Engineer: The target is the Amphi-Trp domain-containing protein from Microbacteriaceae: MPQDDAPVFKSKNDITREELADLFQTLADRASEGDLTLTKGTDQVHLVLPDGCRIELEVSDSPRDGGIERELELEITWKVDEQGAPLEGQTPRRGFTIS

The starting binder is: SKKIIYYSLRLVLVIFPSDEDLKGKDGKDGKGGKPRIELEPYNFRAEINEEDEEEAEKEWERLRKKWREERKKKKKKKK

Folding the sequences together gives this model.
Amino acid sequence: MPQDDAPVFKSKNDITREELADLFQTLADRASEGDLTLTKGTDQVHLVLPDGCRIELEVSDSPRDGGIERELELEITWKVDEQGAPLEGQTPRRGFTIS
Amino acid sequence: SKKIIYYSLRLVLVIFPSDEDLKGKDGKDGKGGKPRIELEPYNFRAEINEEDEEEAEKEWERLRKKWREERKKKKKKKK
């Protein structure tokens, strides 16, 4: 019964800080427009964002050979109807700051 | 009577530390590399068979926590 929460789209890439900054700028632009498309080869996922989403941020550290691996996870969640159209929900104000 | 469907966009940024940066001294017996950054975007769709929205939200939260814990376990095993 419970399907694994497996990704519909997944990619894993080494990235430079400059490329990361460009990616975040693109994500900001797409979030402002309310849509974005993830593409990898022939795989493509189109996401339409509602005005309100839930956002969560988690930072965790794990020991690794040669030091500590740090992960930052940003998760944005929203509801959709059976046609995939976004449904609006209550949007909490984020409780964190980035500087 | 309706199914409740959640979409998520998850971005995981992984930072691998450089052994040279961490030691601050002559790097002895340490193994390490240059810092590198890995980005892992994920899109998830979860269909929850619950009629009650409050119960569906609880199940969604449970699935999210489970995914995070299992992903962290998998990374530890892969060492």
């Amino acid at each position: 019964m419970p399907q694994d929460d497996a990704p519909v789209f997944k990619s894993k890439n080494d990235i430079t800080r400059e490329e990361l900054a460009d990616l975040f700028q693109t994500l900001a632009d797409r979030a402002s427009e309310g849509d974005l498309t993830l593409t990898k080869g022939t795989d493509q996922v189109h996401l339409v964002l509602p005005d309100g989403c839930r956002i969560e941020l988690e930072v965790s550290d794990s020991p690794r050979d040669g030091g500590i691996e740090r992960e930052l996870e940003l998760e944005i969640t929203w509801k959709v109807d059976e046609q995939g159209a976004p449904l609006e929900g209550q949007t909490p104000r984020r409780g964190f700051t980035i500087s | 009577s309706k199914k409740i469907i959640y979409y998520s966009l998850r971005l995981v940024l992984v930072i691998f530390p450089s052994d040279e940066d961490l030691k601050g001294k002559d790097g002895k017996d340490g193994k390490g590399g240059k810092p590198r950054i890995e980005l892992e975007p994920y899109n998830f769709r979860a269909e929850i068979n619950e009629e009650d929205e409050e119960e569906a939200e609880k199940e969604w939260e449970r699935l999210r926590k489970k995914w995070r814990e299992e992903r962290k376990k998998k990374k530890k095993k892969k060492k």

Analyst: All structures and binding effects here are computed predictions, not measurements.

Engineer: Suppose L9P+I37L were introduced into the binder. What would happen to its binding?

Analyst: It would probably weaken greatly, with no reliable complex emerging. Binder Leu9 and Ile37 normally make backbone hydrogen bonds with target Ile76 and Ile15, respectively. Proline lacks an amide hydrogen and may disrupt strand pairing, though neither mutation is tested alone.

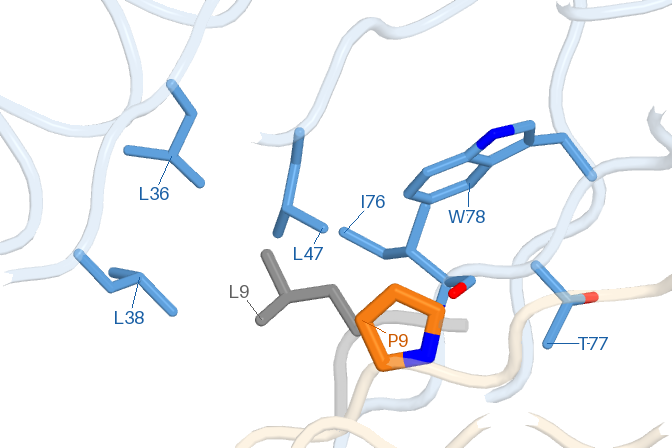
L9P near target Ile76 and Trp78, with the old side chain gray, the new one orange and target residues blue. In every panel, a dashed line is a polar contact in that particular model; the text counts only contacts that most of the models share.

Engineer: Is the S8Y+F16E candidate going to bind worse?

Analyst: Yes, far worse in the prediction, with no dependable placement. Binder Ser8 originally sits against target Glu75 and Thr77, where tyrosine may be too bulky. Binder Phe16 rests on target Glu69, which could repel a glutamate.

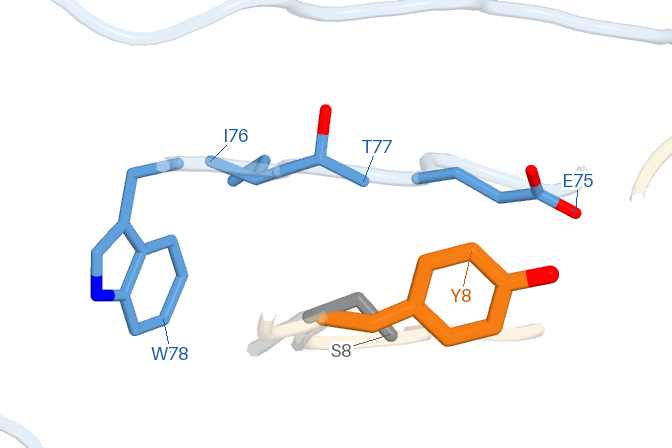
S8Y beside target Glu75 and Thr77.

Engineer: How would V14A+I37L change engagement with the target?

Analyst: It weakens predicted engagement. Binder Val14 lies against target Glu69 and Glu71, which the smaller alanine hardly reaches. Binder Leu37 still touches target Ile15, but its backbone bond moves from there to Asn13. Either change could contribute.

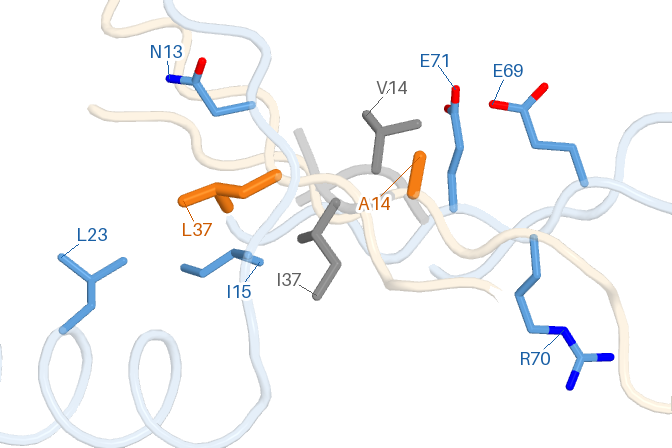
V14A+I37L near target Asn13, Ile15, Glu69 and Glu71, with the old binder laid onto the new pose.

Engineer: How does R71F+K75I compare in affinity with the template, our best design so far?

Analyst: Its predicted affinity falls short. On the binder's second helix, Arg71 forms salt bridges with target Glu71 and Glu73, and Lys75 with Glu71. Their hydrophobic replacements only graze target Lys10 and Arg64, suggesting that this acidic face prefers positive partners.

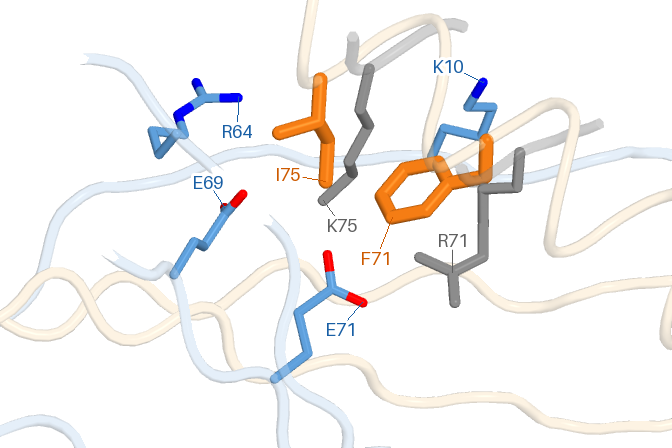
R71F+K75I near target Lys10, Arg64 and Glu71, with the old binder laid onto the new pose.

Engineer: What would S8E+I15T do to binding?

Analyst: It would probably weaken it. Binder Glu8 keeps serine's neighbours but brings negative charge close to target Glu75, a plausible penalty. Binder Thr15 retains the backbone pairing with target Arg70 and adds a hydrogen bond to that backbone. Elsewhere, the binder's helix loses contact with target Thr77.

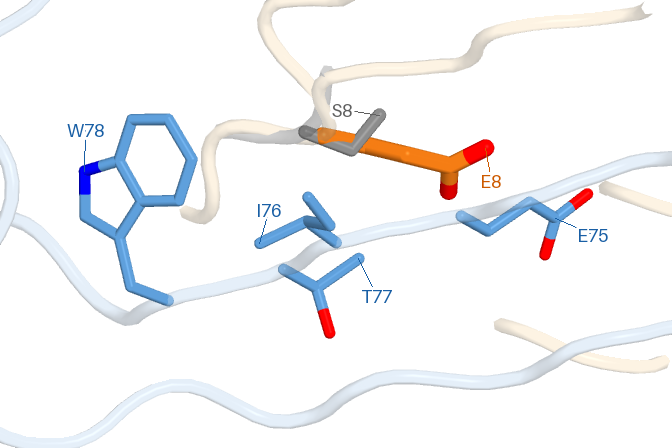
S8E beside target Glu75 and Thr77.

Engineer: Will R10W+Y42M bind worse?

Analyst: No, it is predicted to bind better and becomes the template. Binder Trp10 trades arginine's salt bridge to target Glu75 for a hydrogen bond while still lying against it. On the binder's second strand, Tyr42 touches target Pro7, whereas Met42 meets Lys10. Both new side chains can plausibly cover the carbon stems of charged residues, but their contributions cannot be separated.

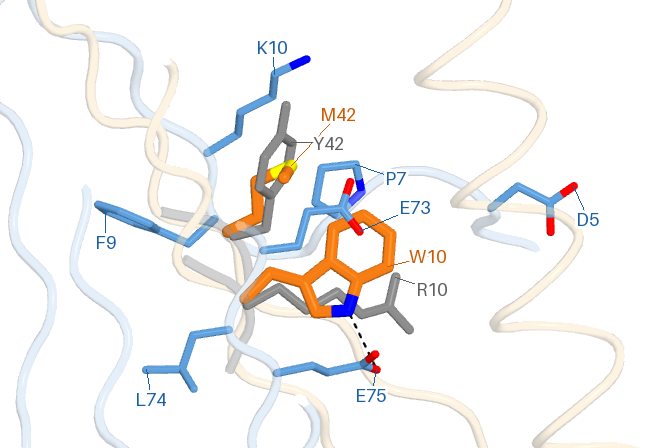
R10W+Y42M with target Pro7, Lys10 and Glu75.

Engineer: How would Y6V+E61D affect engagement?

Analyst: It sharply weakens modelled engagement, leaving no trustworthy complex. In the template, binder Tyr6 leans on target Lys79, and binder Glu61 forms a salt bridge with target Arg54. The shorter replacements may fail to reach these partners.

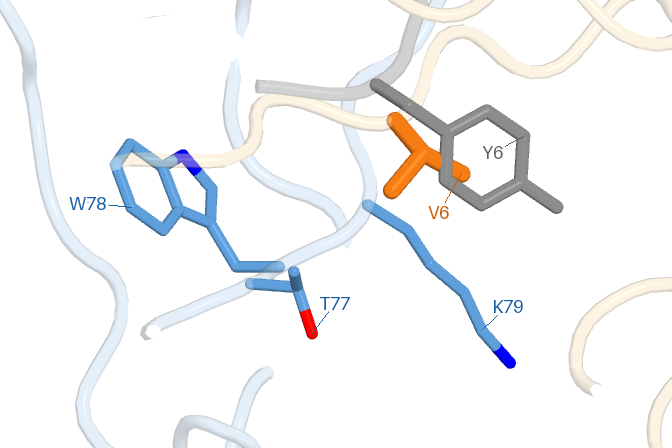
Y6V near target Thr77, Trp78 and Lys79.

Engineer: How does E40D+N43Q compare with the template?

Analyst: It matches it closely in predicted affinity, so the template stays. Binder Asp40 gives up glutamate's salt bridge to target Lys10 and rests on Lys12, which gains a bridge to binder Glu38, perhaps compensating. Binder Gln43, like asparagine, pairs through its backbone with target Val8 and Phe9 and touches Leu47.

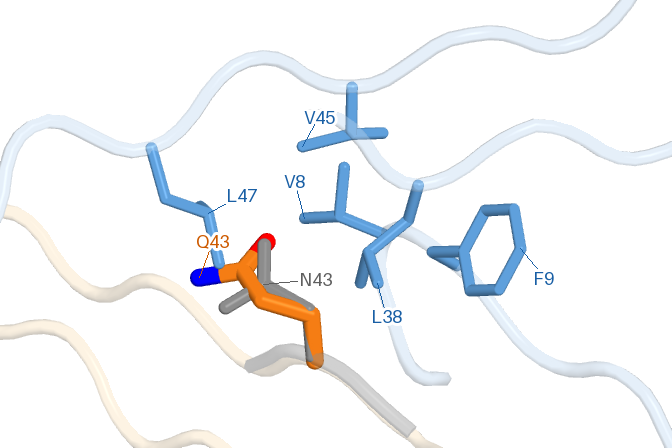
N43Q near target Val8, Phe9 and Leu47.

Engineer: Suppose the binder carried F16Y+R45Q. What then?

Analyst: Binding would probably weaken greatly, and no convincing arrangement is found. In the template, binder Phe16 touches target Gly66, while binder Arg45 only brushes target Val8. These modest contacts do not explain so large a loss.

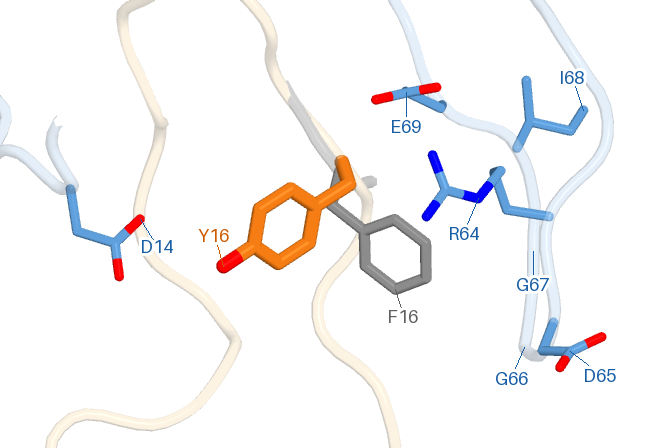
F16Y near target Gly66, Ile68 and Glu69.

Engineer: Is E40R+K75R going to bind worse?

Analyst: Yes, the prediction is worse. Binder Arg40 replaces a salt bridge to target Lys10 with a like-charge encounter, and binder Ile37 loses its backbone bond to target Ile15. Binder Arg75 keeps the bridge to target Glu71 and adds hydrogen bonds to Ser60 and Ser62, so the charge reversal seems the likelier cause.

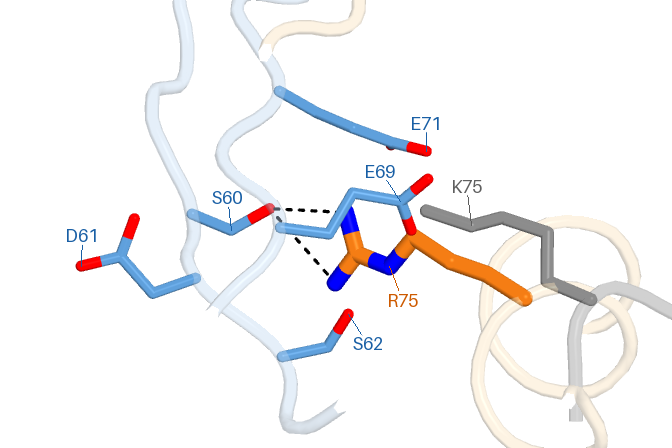
K75R near target Ser60, Ser62 and Glu71.

Engineer: How would W60R+R64A change engagement?

Analyst: It greatly weakens predicted engagement, with no reliable placement. Binder Trp60 covers target Thr77, and binder Arg64 bridges target Glu56 and Glu75. Removing both the ring and those charge pairs may unseat the helix.

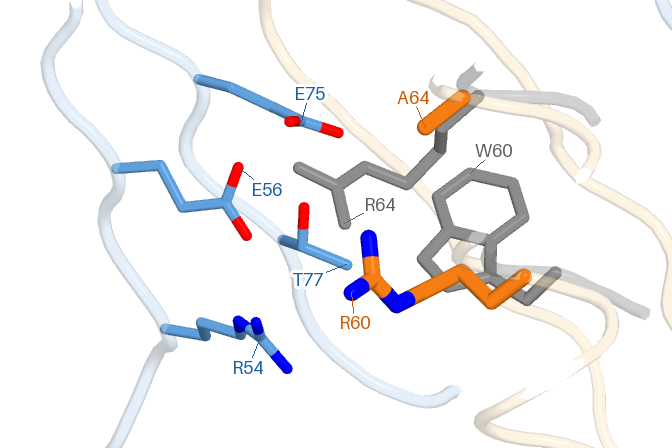
W60R+R64A near target Arg54, Glu56, Glu75 and Thr77.

Engineer: Where does Y6Q+W10K stand against the template?

Analyst: Far below it in predicted affinity, without a credible complex. Binder Tyr6 and Trp10 supply aromatic surfaces against target Lys79 and Glu75, respectively. Lysine could in principle pair with Glu75, but flexible polar chains may be poor substitutes for those rings.

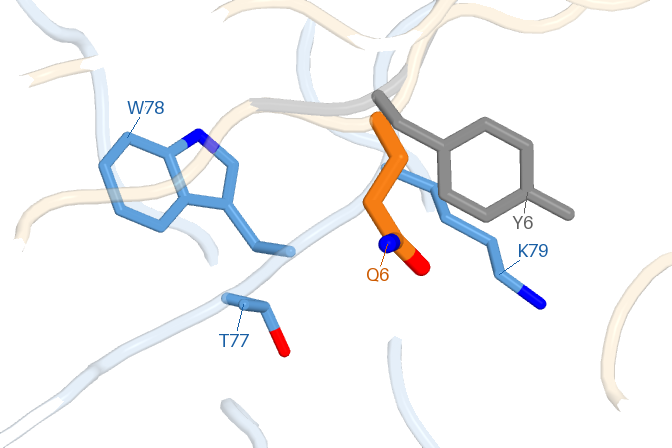
Y6Q beside target Thr77, Trp78 and Lys79.

Engineer: What would happen with I37L+N43F?

Analyst: Binding would likely improve greatly, and this becomes the template. Binder Phe43 keeps the backbone bonds to target Val8 and Phe9, while its packing extends from Leu47 to Val8, Val45 and Trp78. Binder Leu37 preserves isoleucine's contacts with target Ile15 and Arg17. Filling that hydrophobic patch is the likelier explanation, especially as glutamine brought no apparent gain there, although N43F is not isolated.

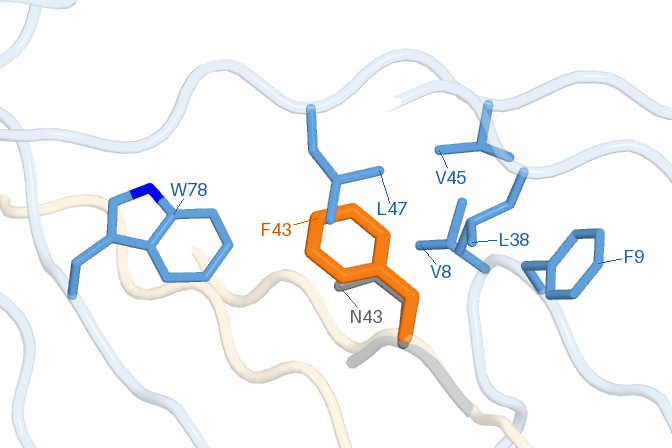
N43F among target Val8, Val45, Leu47 and Trp78.

Engineer: Will L39R+P41I bind worse?

Analyst: No, about equally in the prediction, and the template stays. Binder Leu39 touches target Ile15, Leu20 and Leu23; arginine leaves both leucines and hydrogen-bonds to Ser11 and Asn13. Binder Ile41 keeps proline's backbone bond to target Ser11 and reaches Leu23, possibly restoring some hydrophobic cover.

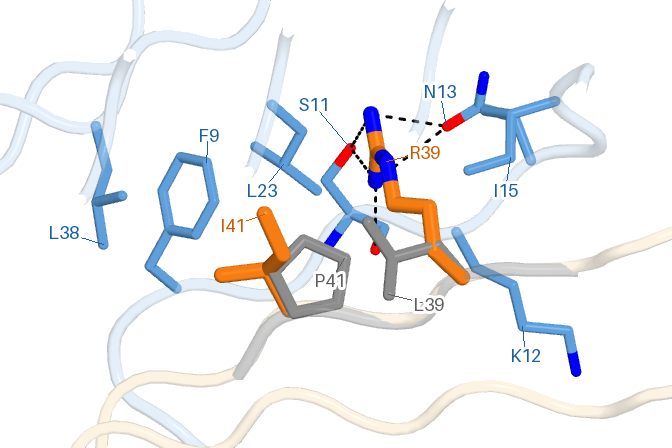
L39R+P41I near target Ser11, Asn13, Ile15 and Leu23.

Engineer: And how would L39R+F44Y change engagement?

Analyst: It weakens computed engagement. Binder Arg39 again leaves target Leu20 and Leu23 while hydrogen-bonding to Asn13, now without Ile41 to compensate. Binder Tyr44 keeps phenylalanine's contact with target Pro7 and adds Ala6. Lost hydrophobic packing could explain the drop, though binder Ser8 also loses hydrogen bonds to target Ile76 and Thr77.

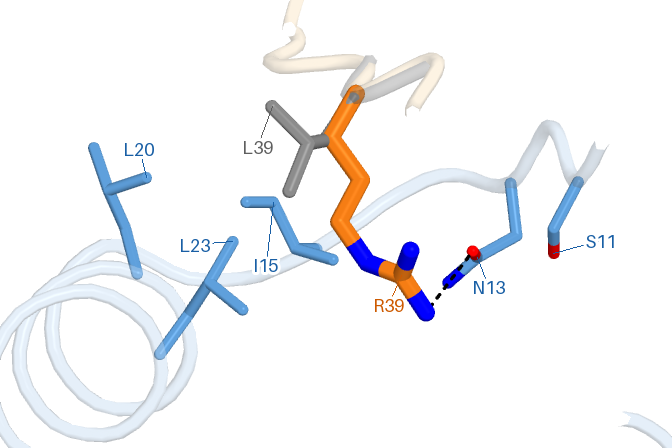
L39R near target Asn13, Ile15, Leu20 and Leu23.

Engineer: How does F16L+P17K compare with the template?

Analyst: Its predicted affinity is about the same, so it is not adopted. Binder Leu16 rests on target Glu69 as phenylalanine does, suggesting a ring is not essential. In the adjoining loop, binder Lys17 exchanges proline's packing on target Gly67 and Ile68 for a backbone bond to Ile68.

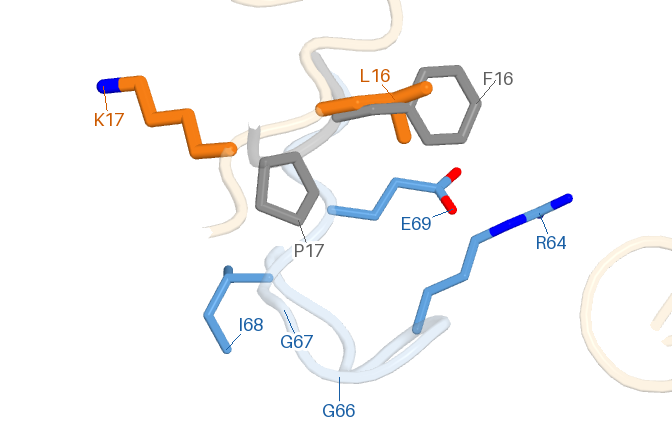
F16L+P17K near target Gly67, Ile68 and Glu69.

Engineer: Which design is best overall?

Analyst: The one carrying R10W+I37L+Y42M+N43F, predicted to bind far better than the start: SKKIIYYSLWLVLVIFPSDEDLKGKDGKDGKGGKPRLELEPMFFRAEINEEDEEEAEKEWERLRKKWREERKKKKKKKK

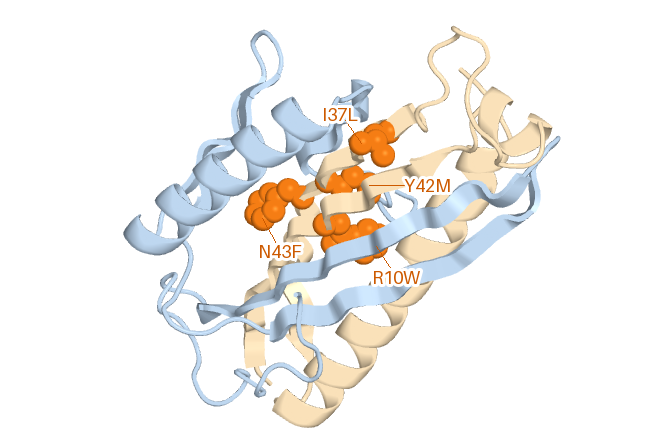
The final complex, with the target pale blue, the binder pale orange and the mutated side chains as orange spheres.

Engineer: What does this target want from a binder?

Analyst: The predictions favor backbone pairing along two target strands. Binder positions 5 to 15 follow target Val80 back to Arg70, and positions 37 to 43 follow Ile15 back to Val8. Hydrophobic side chains suit binder positions 9, 11, 13, 37 and 39, with phenylalanine at 43 reaching target Val45, Leu47 and Trp78.

Elsewhere on the binder's strands, they favor aromatics at 6 and 10, a small serine at 8, valine at 14, phenylalanine or leucine at 16, an acid at 40 and methionine at 42. On its helix, they favor Trp60 over target Thr77, and positive residues at 64, 68, 71 and 75 facing the target's glutamates.

They argue against proline at binder position 9, bulk or negative charge at 8, positive charge at 40, uncovering target Leu23, and stripping the helix of its salt bridges. Because the mutations come in pairs, each single-position preference remains an inference.